Scientist: The target is a thiamine-binding protein domain-containing protein from Bifidobacterium: MNESKQINRNAVRQEVPTDPETGKPYINTVAAVAIAPSGVGAELSEYVSQAVAVIRDSGLPNETNAMFTNIEGDLDDVLRVVRDATMKLAEQGYRTGVTLKLDIRPGFSGQLTEKSKLVDELLAE

The starting minibinder is: SMTNREILEKVLKQARMMLKYIEDKAAAGVLDPATNKDYIESVKYLVSIVEDLIDKDDYTDDDVDEMEVQLANAVYNVADKYGDDALYDKIFNS

Computed backbone of the complex, before any changes:
Amino acid sequence: MNESKQINRNAVRQEVPTDPETGKPYINTVAAVAIAPSGVGAELSEYVSQAVAVIRDSGLPNETNAMFTNIEGDLDDVLRVVRDATMKLAEQGYRTGVTLKLDIRPGFSGQLTEKSKLVDELLAE
Amino acid sequence: SMTNREILEKVLKQARMMLKYIEDKAAAGVLDPATNKDYIESVKYLVSIVEDLIDKDDYTDDDVDEMEVQLANAVYNVADKYGDDALYDKIFNS
């Protein structure tokens, strides 16, 4: 049995934070997203800018690597932003391709930058 | 109309053009070395995936559509990161 994978993958169960005003759970989510019209050629990448603008204007933390736009937030908010970015193209009649990966970590925050900060703290000791 | 094979070969050409673009920018010192390395490695990975699809000659319409979506996002992200409004035209209209 792969015991090292279990140690690495079996995060301790976390208490789920809730909004004190509404009682709604906050489910921290990092998403990697690529959105473009599909089936019409990569020449339509100018429409990618419209979808990415929805993500960037969302107010959620975001960053870009070469292949994806990453966002972080509550799961409902993340999915709403992805839906809205997708709708930007789909409402214009384009067949739309979406590649989406979610990393859902209840109880966490600041995951887009967390690894750099953690390393700095370790080195300061 | 293009066949799936022809589409993948075009995507491969475009990904290789983008790789050369980033390599030239890195040699000119445009961005920090870590960013340049990350972008070069990511685009090399895209090139390798498309090469593998072509070599296996066992791909679906969905595989081809996915490669086009990936290329489109990569061109936009690279153009934005390197601040080059003209990259889109260089890749798609050359």

Colleague: All the structures and binding effects we discuss are predicted, not measured.

Scientist: The first mutant has V43→G in binder helix 2 and A74→G in helix 3. V43 makes no consistent contact, and A74 grazes target A66. How would you describe the impact on binding?

Colleague: Strongly positive, most likely, so this becomes the parent sequence. Both glycines graze target A66, while binder M18 gains contact with A66 and binder Y39 with target T64. Removing side chains may let this target loop settle closer, though neither substitution is tested alone.

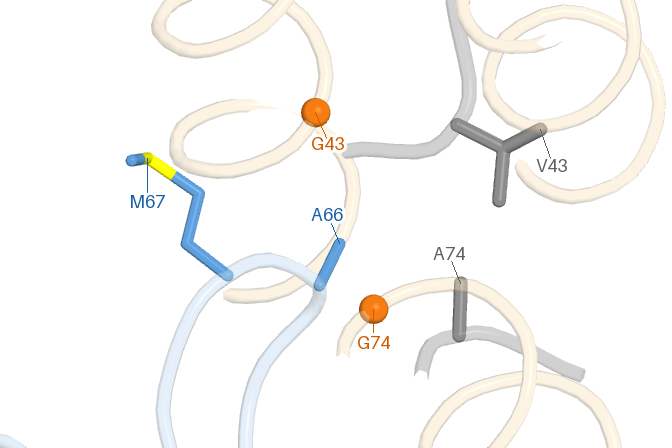
V43→G and A74→G near target A66 and M67, with old side chains gray, new ones orange and target residues blue. These views use one predicted model apiece and draw its polar contacts as dashes; the discussion ignores those that don't recur across predictions.

Scientist: Binder S42 contacts target N65 and A66, while binder N73 touches target A34 and hydrogen-bonds to the I35 backbone. Does S42→H with N73→L hurt binding?

Colleague: No, predicted binding is essentially unchanged, and the parent stays. Histidine hydrogen-bonds to target N65, and leucine rests against target A34 and F68. The new contacts may offset the lost backbone bonds.

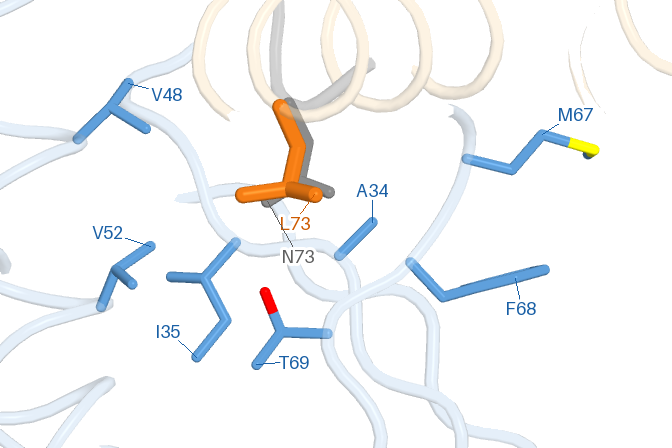
N73→L near target A34, I35 and F68.

Scientist: Binder Y39 hydrogen-bonds to target T64 and lies along N65 and A66; binder E68 touches target V40. Does Y39→G with E68→W outperform the parent sequence?

Colleague: No, it is predicted to underperform. Tryptophan bonds to the target backbone at P37 and G39, but glycine only brushes target A66. Losing tyrosine's ring and hydroxyl probably outweighs any gain.

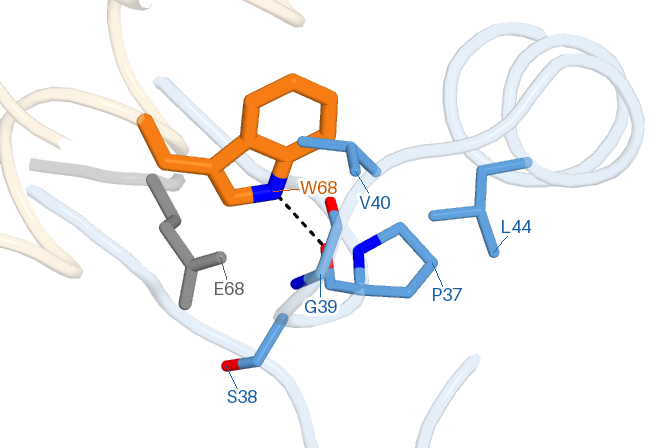
E68→W near target P37, S38, G39 and V40.

Scientist: In helix 3, N73 bonds to target I35, and Y76 covers V48, S49 and V52 on a target helix. Should N73→T with Y76→P be avoided?

Colleague: Yes, computed binding drops. Threonine keeps the backbone bond, but proline reaches only target V48. Proline also lacks the amide hydrogen a helix relies on, so it may distort helix 3.

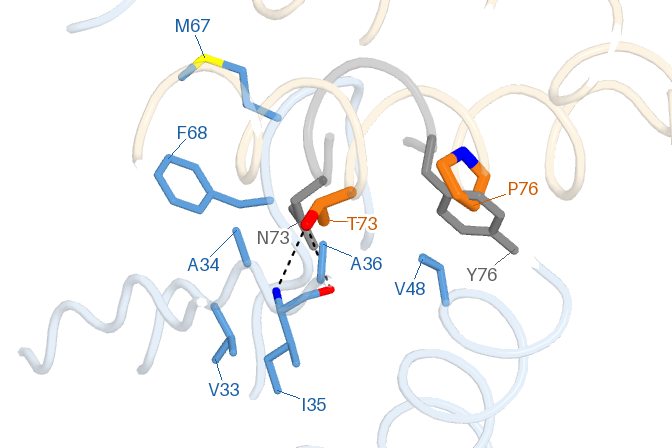
N73→T and Y76→P near target A34, I35 and V48.

Scientist: Binder D65 forms a salt bridge with target R95. Binder N77 hydrogen-bonds to target T69 and the backbone of N65 and F68. Does D65→E with N77→G bind more tightly?

Colleague: No, far less tightly in the prediction. Glutamate preserves the salt bridge, whereas glycine loses asparagine's hydrogen bonds and only skims target T64 and N65. That loss is the likelier cause.

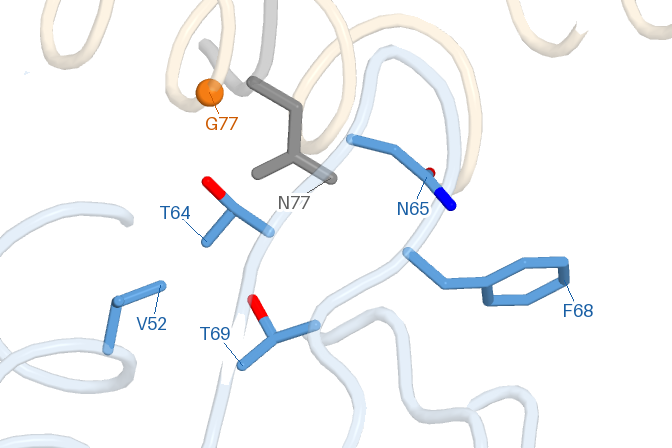
N77→G near target T64, N65, F68 and T69.

Scientist: Binder S42 bonds to the target's A66 backbone, and Y88 in helix 4 touches target A42, L44 and S45. Before I order S42→Y with Y88→S, does it hurt binding?

Colleague: Yes, predicted binding suffers badly. No reliable bound arrangement emerges, so contacts cannot explain it. Crowding at binder position 42 and lost packing at 88 are both possible.

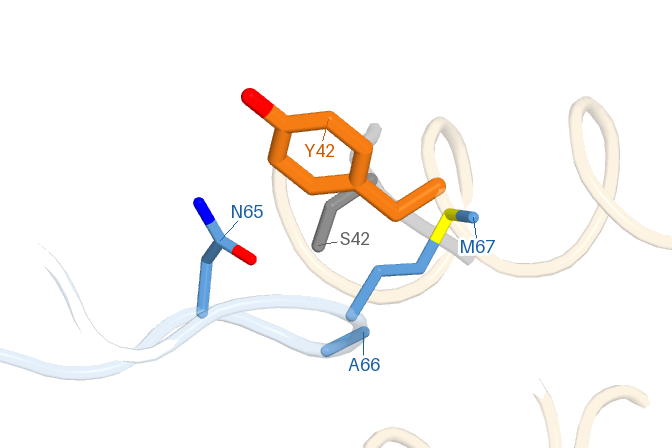
S42→Y near target N65, A66 and M67.

Scientist: What is the impact of Y76→I with F92→M? Y76 lies against target V48, S49 and V52, and F92 against target V40.

Colleague: Negative, by the prediction. Isoleucine keeps target V48 and V52 but loses S49, and methionine finds no lasting contact. Reduced packing at either position could be responsible.

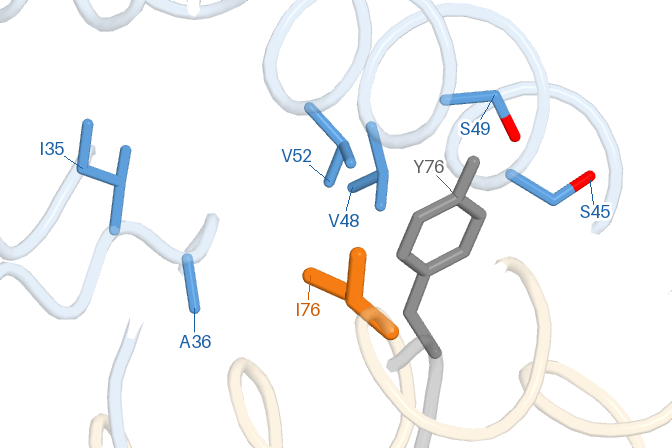
Y76→I near target V48, S49 and V52.

Scientist: D32, in a binder loop, has no regular partner, while Y39 spans target T64 to A66. Does D32→F with Y39→N hurt?

Colleague: Yes, it hurts modelled binding. Phenylalanine finds no partner either. Asparagine bonds to the target's A66 backbone but gives up T64, suggesting it is too short to replace tyrosine.

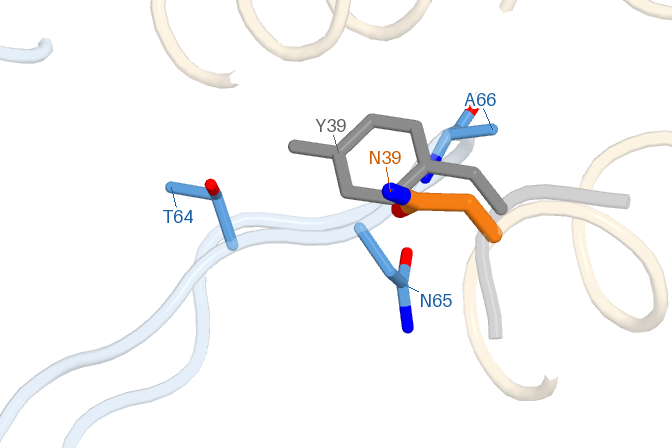
Y39→N near target T64, N65 and A66.

Scientist: Y45 in helix 2 touches target M67, and Y88 meets target A42, L44 and S45. Is it correct that Y45→M with Y88→F outperforms the parent sequence?

Colleague: Correct, it is predicted to, and both substitutions carry forward. Methionine keeps target M67, phenylalanine keeps target L44 and S45, and binder A72 and F92 now reach L44 too. Less polar side chains may suit these greasy patches, though I cannot divide the credit.

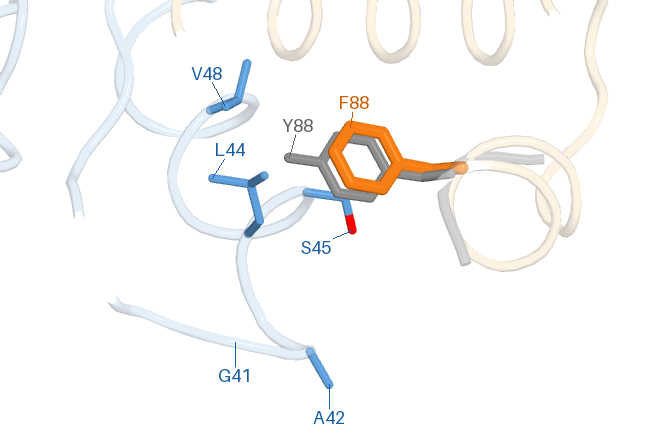
Y88→F near target A42, L44 and S45.

Scientist: Should Y39→Q with the reversal F88→Y be avoided? Y39 bonds to both the side chain and backbone of target T64; F88 rests on target L44 and S45.

Colleague: Yes, expected binding drops. Y88 adds a bond to the target's S45 backbone, but glutamine keeps only the backbone bond to T64 and stops packing against T64 and A66. Binder D38 also approaches the like-charged target E63. Poorer loop coverage may be the main cost.

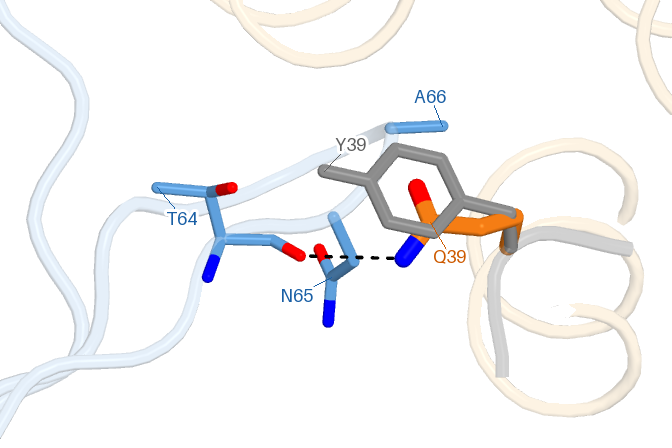
Y39→Q near target T64, N65 and A66.

Scientist: M18 in helix 1 touches target A66, and F88 touches target L44 and S45. Does M18→W with F88→V bind more tightly?

Colleague: No, it is modelled as much weaker. Tryptophan contacts target M67 instead, valine loses target L44, and binder Y39 loses its hold on target T64. Added bulk may disturb the fit around the loop while valine leaves a gap.

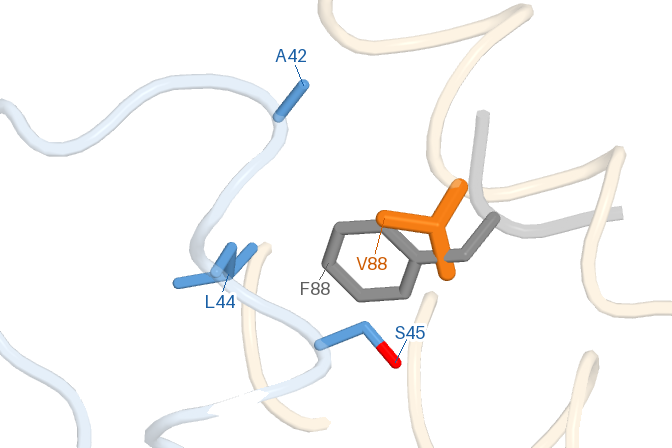
F88→V near target L44 and S45.

Scientist: Binder S42 sits against target N65 and A66, and binder N73 against the target strand at A34 and I35. Before S42→F with N73→Y goes on the order sheet, does it hurt?

Colleague: Yes, computed binding suffers greatly. Tyrosine reaches widely, including target V48, V52 and F68, yet both original backbone bonds disappear, as do binder Y39's bonds to target T64. The large rings probably disrupt the polar fit.

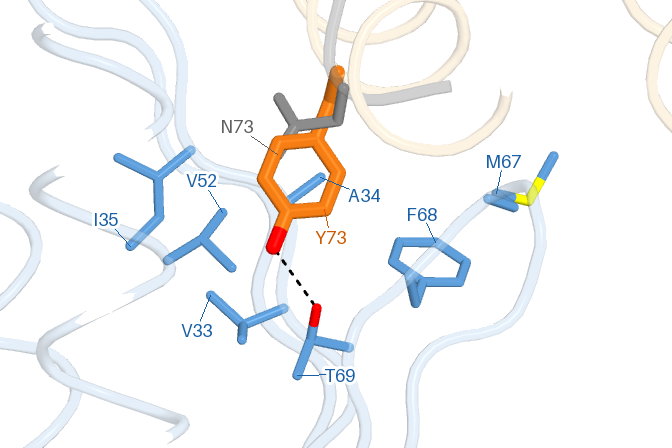
N73→Y near target A34, I35, V52 and F68.

Scientist: How would you describe N73→Q with D80→E? N73 bonds to the target's I35 backbone, and D80 forms a salt bridge with target R56.

Colleague: The effect is most likely negligible, so the parent stays. Both interactions survive, and glutamine adds a bond to target T69. These positions seem to tolerate a little extra length when the chemistry is preserved.

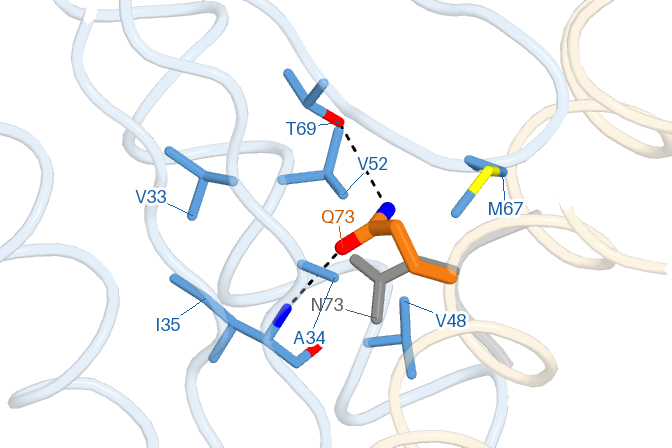
N73→Q near target A34, I35 and T69.

Scientist: Binder M45 touches target M67, and Q70 in helix 3 touches target F68. Does M45→W with Q70→Y hurt?

Colleague: No, predicted binding is about the same, and neither is kept. Tryptophan retains M67, while tyrosine spreads over target A34, M67, F68 and T99. Binder D38 again nears target E63, so repulsion might cancel a packing gain.

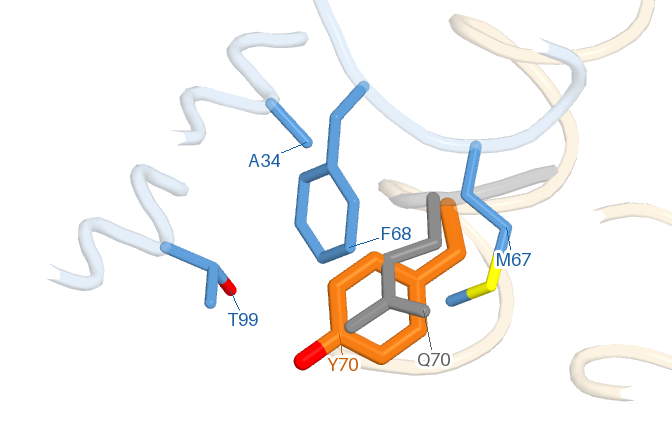
Q70→Y near target A34, M67, F68 and T99.

Scientist: Binder Y39 grips target T64, which binder K81 only brushes. Does Y39→S with K81→T outperform the parent sequence?

Colleague: No, it falls far short in the prediction. Threonine still brushes T64, but serine keeps just a faint contact with target A66. Together with the other replacements at 39, this suggests tyrosine's reach and ring matter.

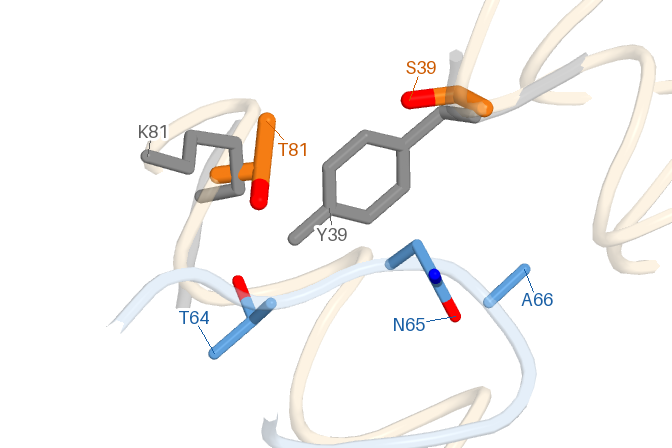
Y39→S and K81→T near target T64, N65 and A66.

Scientist: Should I avoid D38→A with N93→W? D38 grazes target N65, and N93, near the binder's end, has no stable contact.

Colleague: Not necessarily; it is computed to be neutral, and the parent stands. Alanine still grazes N65, and tryptophan reaches target G41 and A42. Binder Y39 loses its bond to the target's T64 backbone, perhaps offsetting that.

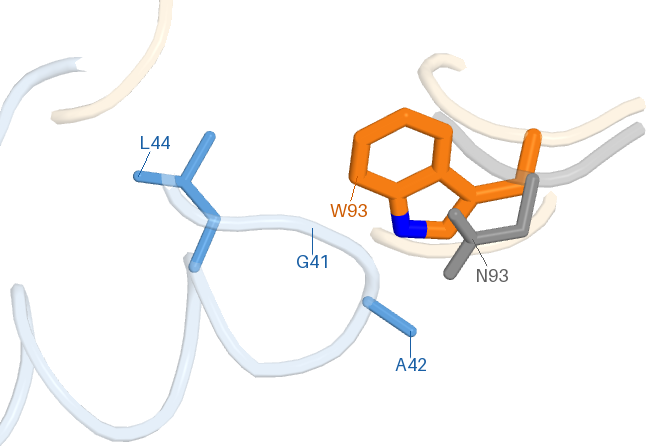
N93→W near target G41 and A42.

Scientist: Binder Q70 touches target F68, and Y76 covers target V48, S49 and V52. Does Q70→I with Y76→V bind more tightly?

Colleague: Yes, it is predicted to, and it becomes the parent sequence. Isoleucine contacts target M67 and F68, a plausible hydrophobic match, while valine sits against target S45, V48 and S49. So position 76 need not be aromatic, although valine could be helpful or merely tolerated.

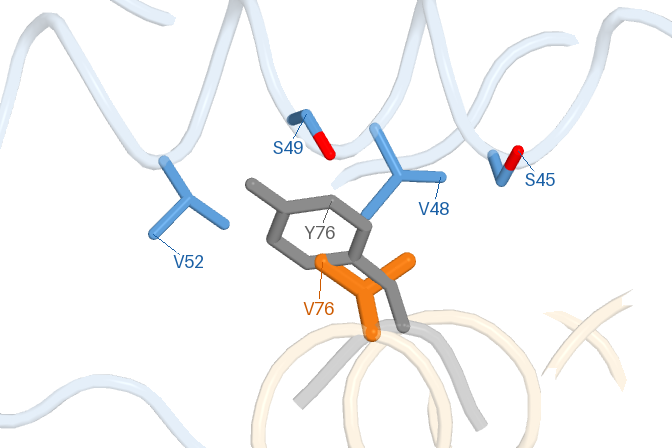
Y76→V near target S45, V48, S49 and V52.

Scientist: Binder M45 now touches target M67 and L123, and A72 in helix 3 touches target L44. Before I order M45→V with A72→Y, does it hurt?

Colleague: Yes, modelled binding suffers. Valine keeps both partners, but tyrosine trades target L44 for A36, and binder V76 loses target S45. The ring may not fit where alanine sits.

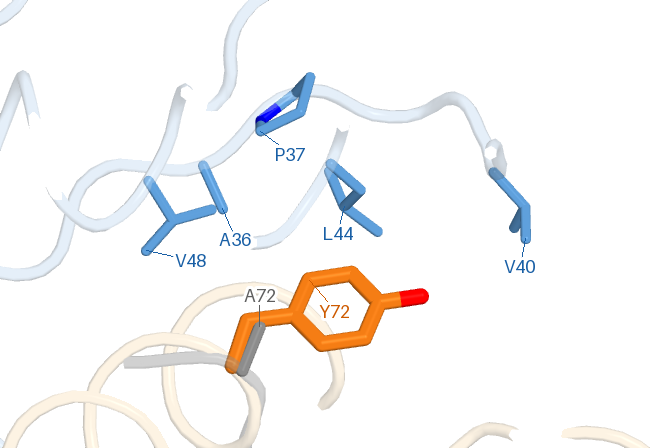
A72→Y near target A36 and L44.

Scientist: What is the impact of I70→F with N77→Y? I70 rests on target M67 and F68, and N77 bonds to the target backbone at N65 and F68.

Colleague: Strongly negative, most likely. Both rings make broad contact, and tyrosine bonds to target T69, but asparagine's backbone bonds vanish. The mutant with glycine at 77 loses them too, suggesting they supply something extra packing cannot.

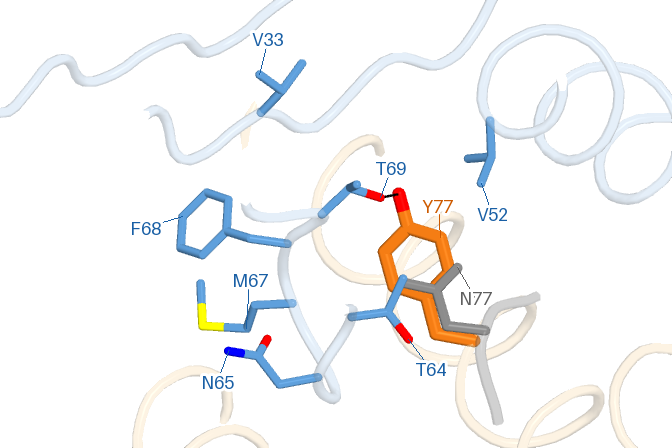
N77→Y near target T64, N65, F68 and T69.

Scientist: Which sequence ranks best overall?

Colleague: The one carrying V43→G, Y45→M, Q70→I, A74→G, Y76→V and Y88→F. It has a confidently modelled interface and is predicted to bind far better than the start: SMTNREILEKVLKQARMMLKYIEDKAAAGVLDPATNKDYIESGKMLVSIVEDLIDKDDYTDDDVDEMEVILANGVVNVADKYGDDALFDKIFNS

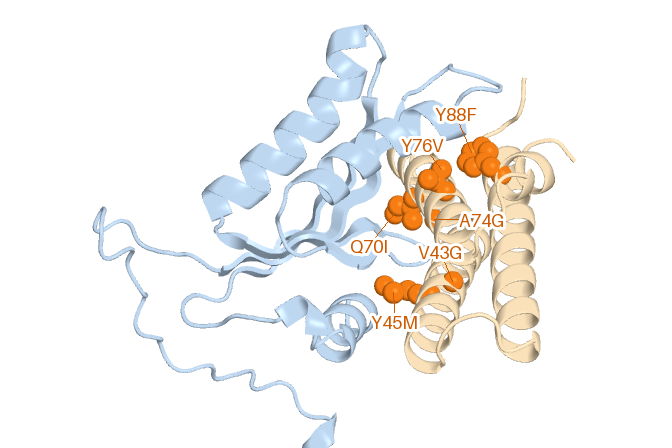
The final complex, with the target pale blue, the binder pale orange and side chains that differ from the start as orange spheres.

Scientist: What does this target want from a binder?

Colleague: Substitutions come in pairs here, so individual preferences are inferred. The predictions favor a close fit around target T64 to F68, with hydrogen bonds from binder Y39, S42 and N77, glycines at 43 and 74, and hydrophobic packing from binder M18, M45, L46 and I70.

Along the target strand at A34 and I35, they favor binder V69 and a medium-sized residue at 73, such as asparagine. Against the target helix from L44 to S49, they favor nonpolar binder A72, V76 and F88. An acidic residue at 80 pairs with target R56.

They disfavor replacing binder Y39 or N77, placing phenylalanine or tyrosine at 42, tyrosine at 72 or 73, proline at 76, or a small residue at 88. Extra contact from a bulky ring does not by itself improve predicted binding, especially when it costs hydrogen bonds to the target's backbone.